# A nanobody against an HTH cro/C1-type domain

The starting design is a 118-residue nanobody (VHH) that sets all three of its CDR loops against a mostly helical patch of an HTH cro/C1-type domain-containing protein from Gammaproteobacteria. All structures and binding effects here come from computation, not from experiment.

Target sequence: MNSLAPYLDELKKMKELGSDAELARFLGVSRTHISQIRSGIHMGELLCFELALMLKRKPIELLALNRAIRSKDSRLKRYWLDIHSQCMAK

Starting nanobody: QVQLQESGGGLVQAGGSLRLSCAASGTTSNIISMGWYRQAPGKEREFVATIYLRGAIEYADSVKGRFTISRDNAKNTVYLQMNSLKPEDTAVYYCAVRTIYNVDPAYWGQGTQVTVSS

Residues are numbered sequentially along each chain, not by an antibody scheme. In CDR1, Ile32 rests against the target's Phe49, Glu50 and Leu53. In CDR2, Tyr52, Leu53 and Arg54 gather around target Glu50, while Glu58 pairs with target Lys15. CDR3 reaches target Phe49 through Ile100. Both chains happen to have a Leu53.

Each mutant is made from the running best and compared with it.

## CDR1 and the base of CDR3

What does I32K do, putting a positive charge where the nanobody's isoleucine meets target Phe49, Glu50 and Leu53?

Prediction: It is expected to reduce affinity sharply, and the starting design stays. The mutant cannot be placed reliably on the target. Lysine might in principle pair with Glu50, but burying its charge beside two hydrophobic residues probably costs more.

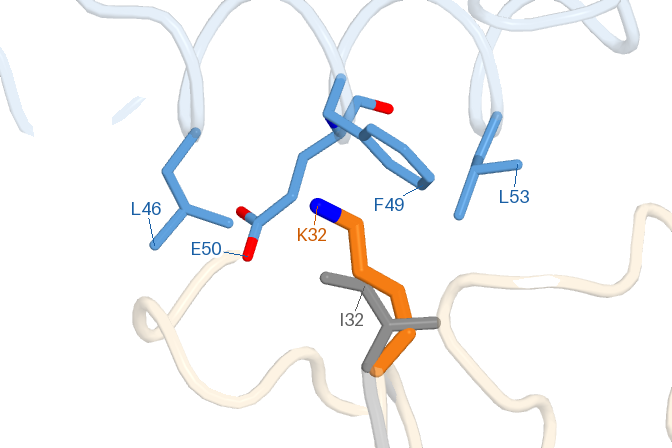
I32K laid onto the earlier pose near target Leu46, Phe49, Glu50 and Leu53, with the old side chain gray, the new one orange and target residues blue. The close-ups each come from a single predicted structure, whose polar contacts are dashed; a bond that most other predictions lack is treated as absent in the text.

What about A106G, which removes a methyl group from a CDR3 residue with no lasting target contact?

Prediction: Predicted affinity rises, and A106G joins the running best. Gly106 makes no stable contact either, but the nanobody's Val103 now meets target Phe49, Leu53 and Pro59. Glycine's backbone freedom may let the loop settle onto this hydrophobic patch.

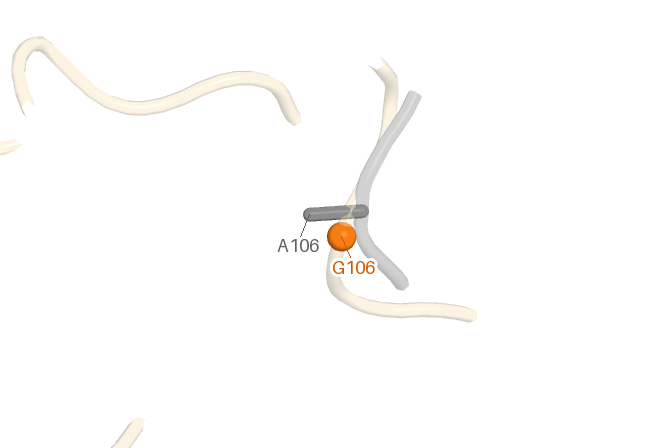
A106G, with no target residue near enough to be drawn.

## The tip of CDR2

The nanobody's Arg54 hydrogen-bonds to the backbone of target Leu27 and Gly28, lies along Leu46, Leu47 and Glu50, and makes a backbone hydrogen bond to Glu50. How does R54Y fare?

Prediction: A large predicted loss, so arginine stays. Tyrosine keeps the packing and the bond to Glu50, and the nanobody's Ala56 gains contact with target Phe26 and Met54. The bonds to Leu27 and Gly28 vanish, however, which suggests that extra packing cannot replace them.

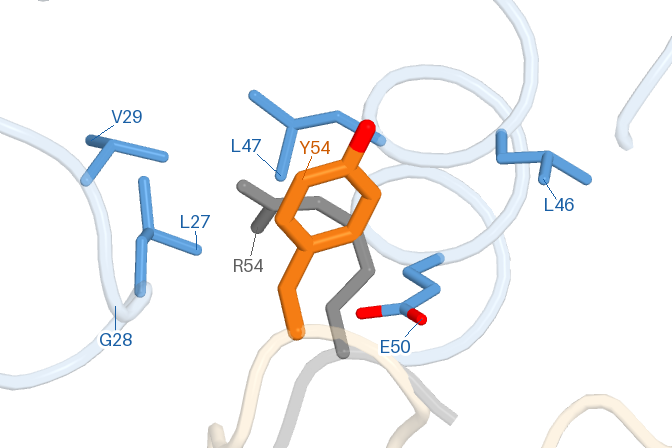
R54Y beside target Leu27, Gly28, Val29, Leu46, Leu47 and Glu50.

And R54N, which offers the same target residues a small, neutral amide?

Prediction: Predicted affinity falls steeply, and the mutation is dropped. No dependable binding arrangement emerges. Asparagine can donate hydrogen bonds, but is probably too short to reach the backbone that arginine reaches.

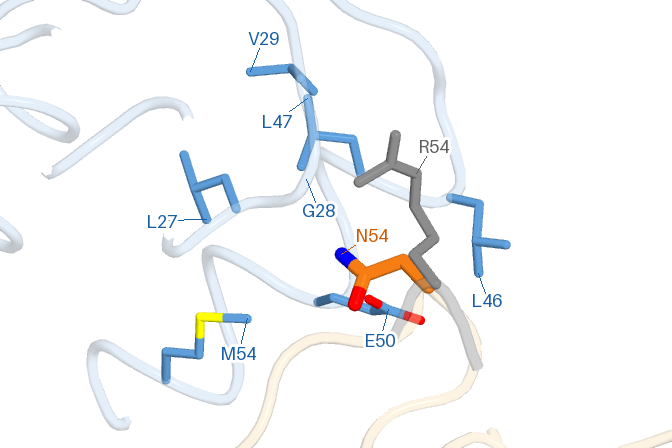
R54N overlaid on the earlier pose, among target residues including Leu27, Gly28, Leu46 and Glu50.

## CDR1 against the target helix

I32L swaps the nanobody's isoleucine for its isomer beside target Phe49, Glu50 and Leu53. What follows?

Prediction: The swap is predicted to be very harmful and is not kept. Leucine touches Phe49 and Leu53 but leaves Glu50. The nanobody's Ala56 gains target Phe26, while its Arg54 loses the bond to target Leu27 and its contact with Leu46 and Leu47. Moving the side chain's branch point seems to unseat neighbouring CDR2.

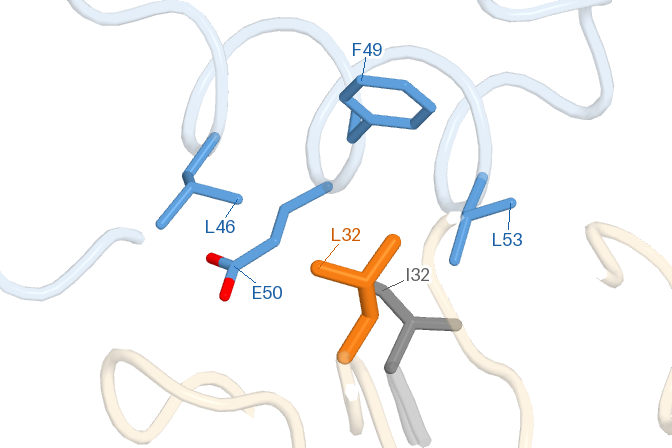
I32L with target Leu46, Phe49, Glu50 and Leu53.

What if I32V shortens that isoleucine by one carbon, facing the same target residues?

Prediction: Predicted affinity holds about level, and the running best keeps Ile32. Valine touches only Phe49. It shares isoleucine's branch at the beta carbon, so shape near the backbone may matter more here than reach.

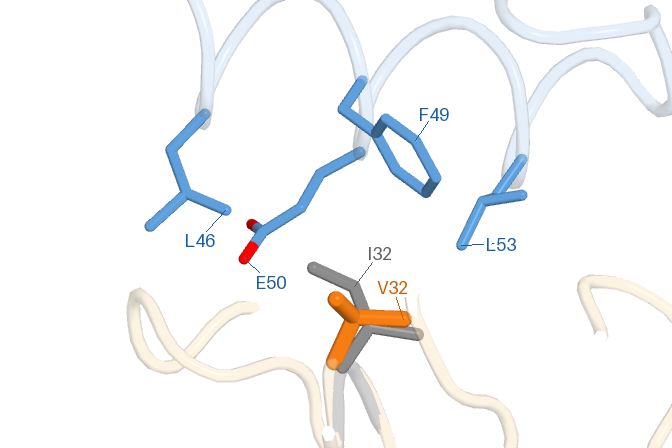
I32V with target Leu46, Phe49, Glu50 and Leu53.

## The flanks of the site in CDR2 and CDR3

The nanobody's Glu58 lies against target Lys15 and forms a salt bridge with it. What comes of the hydrophobic replacement E58L?

Prediction: Predicted affinity decreases greatly, so glutamate remains. The modelled complex becomes uncertain. Leucine cannot balance the lysine's charge, and the missing salt bridge is the likely cause.

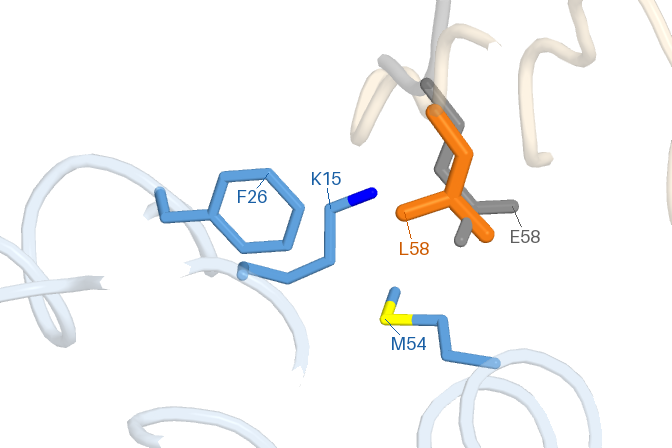
E58L near target Lys15, Phe26 and Met54.

In CDR3, Arg98 only grazes target Leu53. What happens when R98A cuts it down to a methyl group?

Prediction: This is a large predicted loss, and Arg98 is retained. Alanine still grazes that leucine, and the nanobody's Ala56 picks up target Phe26. Its Ile32, though, parts from target Glu50, and its Arg54 loses the bond to target Leu27 and the contact with Leu46. Arg98 may support the arrangement of the loops while making little contact itself.

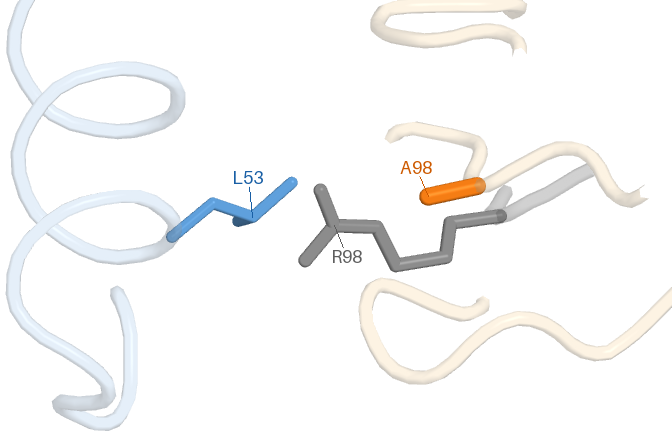
R98A beside target Leu53.

The nanobody's Ile100 leans on target Phe49. How does an aromatic ring do there, in I100F?

Prediction: It is expected to enhance affinity, and the running best now carries A106G and I100F. Phe100 keeps Phe49 and also reaches target Leu46. The broader side chain probably covers more of this hydrophobic surface.

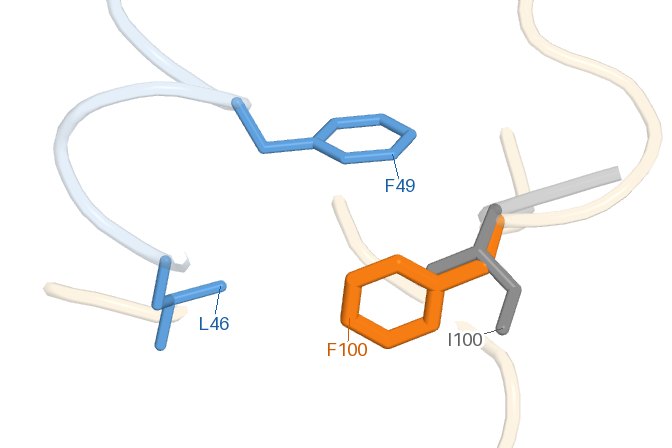
I100F with target Leu46 and Phe49.

The nanobody's Glu58 now touches target Met54 as well as bridging to Lys15. What does E58V do?

Prediction: Predicted affinity falls a long way, and the mutant is set aside. Valine still touches Lys15, but has neither the salt bridge nor the Met54 contact. As with leucine, a nonpolar side chain seems a poor substitute for the charge.

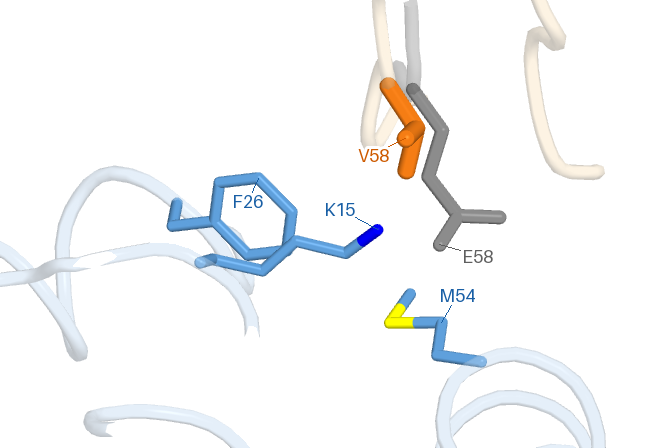
E58V near target Lys15, Phe26 and Met54.

## Around the target's Glu50 and Met54

The nanobody's Tyr52 lies across target Glu50, Leu53 and Met54. What is the effect of Y52R, which brings a positive charge near the glutamate?

Prediction: It is expected to reduce affinity greatly, so tyrosine stays. The mutant has no well-defined position on the target. The ring probably gives Leu53 and Met54 a firm surface that a flexible, charged chain cannot supply.

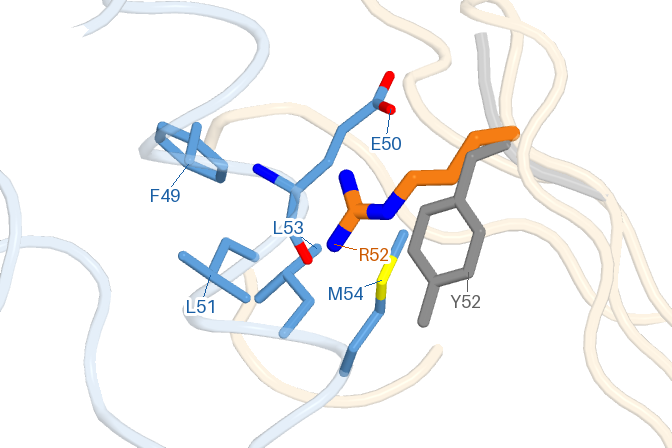
Y52R laid onto the earlier pose, with target Phe49, Glu50, Leu51, Leu53 and Met54.

How does I32W fare, with the largest side chain where the nanobody's isoleucine meets target Phe49, Glu50 and Leu53?

Prediction: A heavy predicted loss leaves the running best unchanged. No trustworthy complex is modelled. Tryptophan is hydrophobic, but likely too bulky for a spot that suits isoleucine and valine.

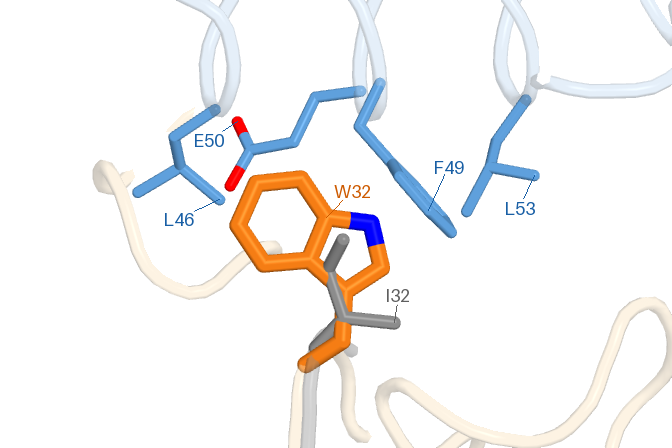
I32W overlaid on the earlier pose, with target Leu46, Phe49, Glu50 and Leu53.

R54D reverses the charge of the nanobody residue that spans target Leu27, Gly28, Leu46, Leu47 and Glu50. With what result?

Prediction: Predicted affinity decreases sharply, and the mutation is discarded. Where the mutant would sit is unclear. Aspartate's side chain cannot donate arginine's hydrogen bonds, and Glu50 probably repels it.

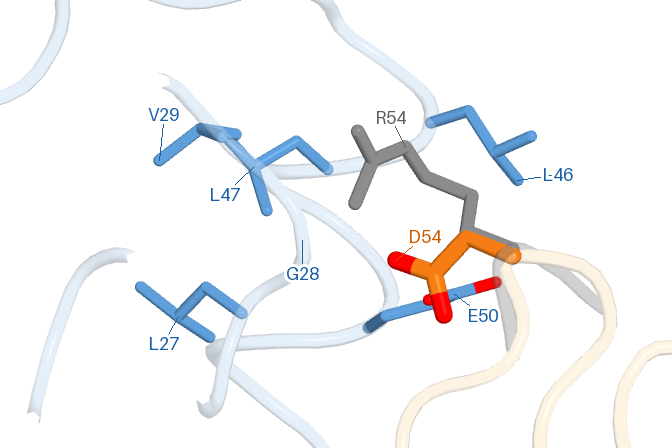
R54D laid onto the earlier pose, with target Leu27, Gly28, Val29, Leu46, Leu47 and Glu50.

What if R54G takes the side chain away from those target residues altogether?

Prediction: That is predicted to be very harmful, and Arg54 remains. This mutant also lacks a reliable placement. Glycine adds neither bulk nor charge, so the loss of arginine's own interactions is the simplest reading of all these replacements.

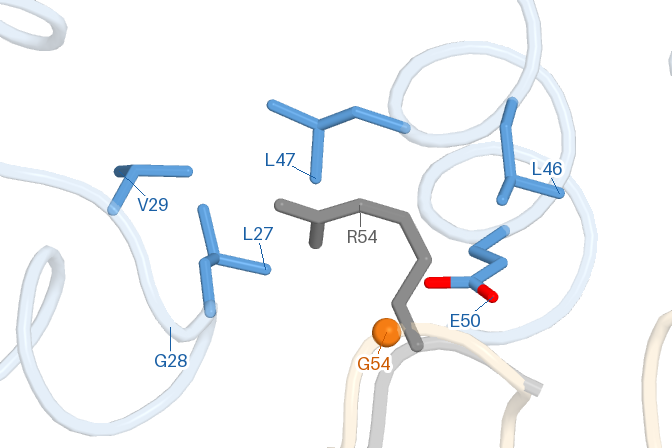
R54G with target Leu27, Gly28, Val29, Leu46, Leu47 and Glu50.

What does E58Y bring, setting a ring and a hydroxyl where the nanobody's glutamate meets target Lys15 and Met54?

Prediction: It brings a large predicted loss and is not carried forward. The binding geometry is left in doubt. Tyrosine, leucine and valine differ in shape but are all neutral, which points to the negative charge as the important feature.

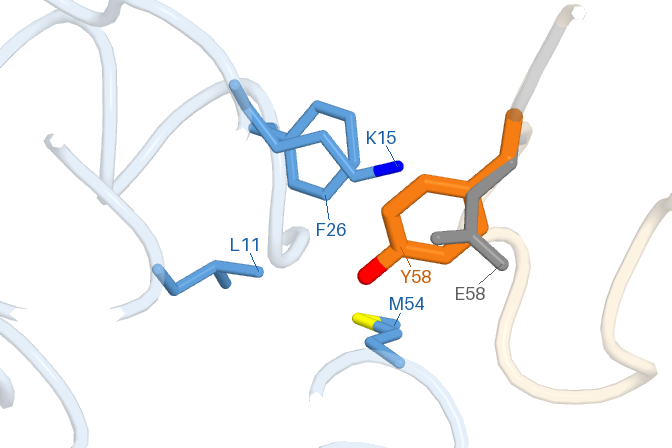
E58Y overlaid on the earlier pose, with target Leu11, Lys15, Phe26 and Met54.

## Around the target's Leu46 and Phe49

I32P constrains the CDR1 backbone where isoleucine touches target Phe49, Glu50 and Leu53. How does the mutant compare?

Prediction: Predicted affinity falls markedly, so isoleucine stays. Proline touches only Phe49. The nanobody's Val103 trades target Phe49 for Lys56, its Phe100 leaves target Leu46, and its Glu58 leaves target Met54. Valine at position 32 also touches only Phe49 at no clear cost, so these wider shifts are the likelier cause.

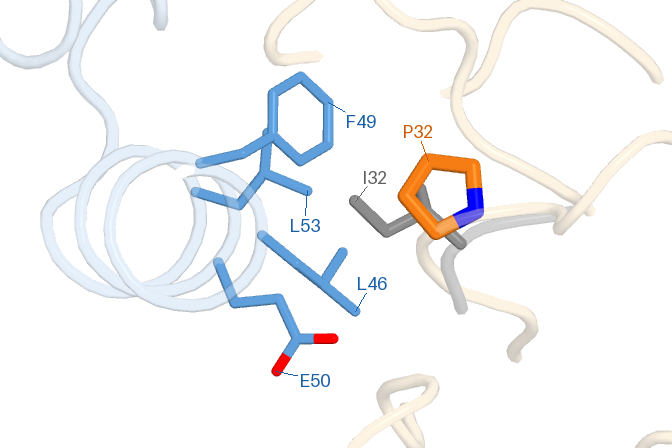
I32P with target Leu46, Phe49, Glu50 and Leu53.

In CDR3, Val103 sits against target Phe49, Leu53 and Pro59. What happens when V103Y enlarges it?

Prediction: Predicted affinity increases, and V103Y enters the running best. Tyrosine meets the same target residues, and the nanobody's Ile32 now reaches target Leu46 too. The ring may cover the patch more fully, though the contacts alone do not establish this.

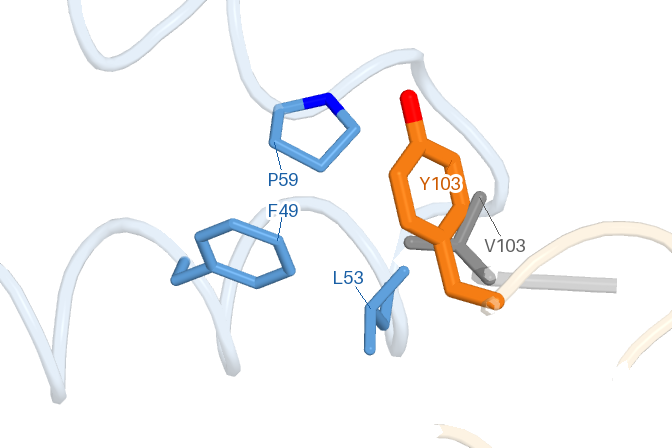
V103Y with target Phe49, Leu53 and Pro59.

The nanobody's own Leu53 touches target Leu46 and makes a backbone hydrogen bond to Glu50. What does the shorter side chain of L53V do?

Prediction: It is predicted to be harmless but brings no clear gain, and the running best keeps leucine. Valine preserves both interactions, probably because a backbone bond depends little on the side chain and Leu46 is still within reach.

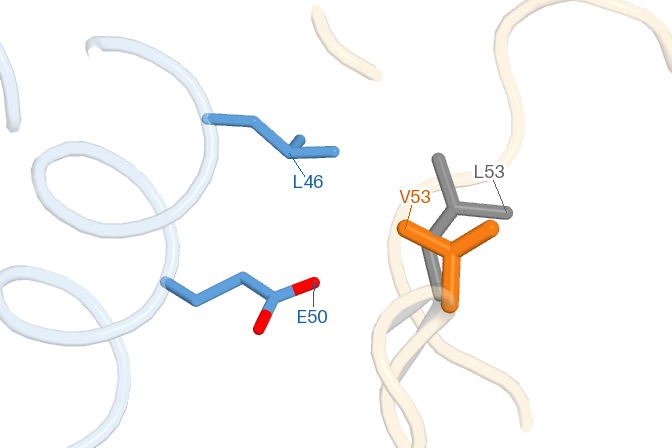
L53V with target Leu46 and Glu50.

## The whole interface

The best design overall carries I100F, V103Y and A106G, all in CDR3. Its predicted affinity is far above that of the start, and its interface is modelled with confidence.

Final nanobody: QVQLQESGGGLVQAGGSLRLSCAASGTTSNIISMGWYRQAPGKEREFVATIYLRGAIEYADSVKGRFTISRDNAKNTVYLQMNSLKPEDTAVYYCAVRTFYNYDPGYWGQGTQVTVSS

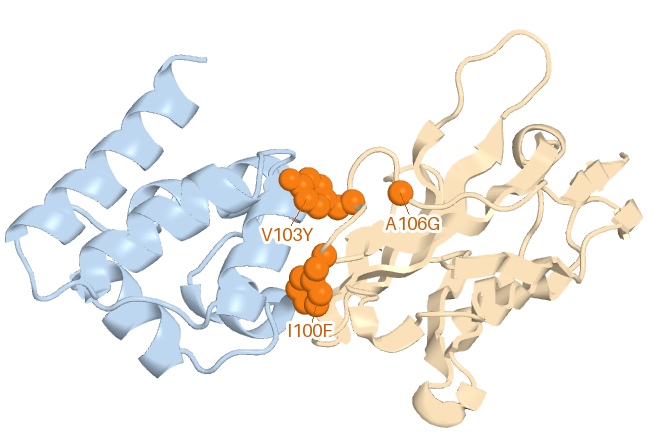
The final complex, with the target pale blue, the nanobody pale orange and the side chains that differ from the start as orange spheres.

What does this target want from a binder?

The predictions favor polar anchors in CDR2 beside well-fitted hydrophobic packing. The binder's anchors are Arg54, a long hydrogen-bond donor that reaches the backbone of target Leu27 and Gly28, and Glu58, a negative charge for target Lys15. The binder's Tyr52 lays a ring over target Glu50, Leu53 and Met54, while its position 53 accepts leucine or valine. Binder position 32 is best served by a compact, beta-branched hydrophobic residue, isoleucine or valine.

In CDR3, they favor aromatic rings at 100 and 103 over the target's Leu46, Phe49, Leu53 and Pro59. Gly106 and Arg98 are also preferred, apparently for indirect effects on how the loops sit.

They weigh against replacing the binder's Arg54, neutralizing Glu58, trimming Arg98 to alanine, putting a positive charge at 32 or 52, or using leucine, tryptophan or proline at 32.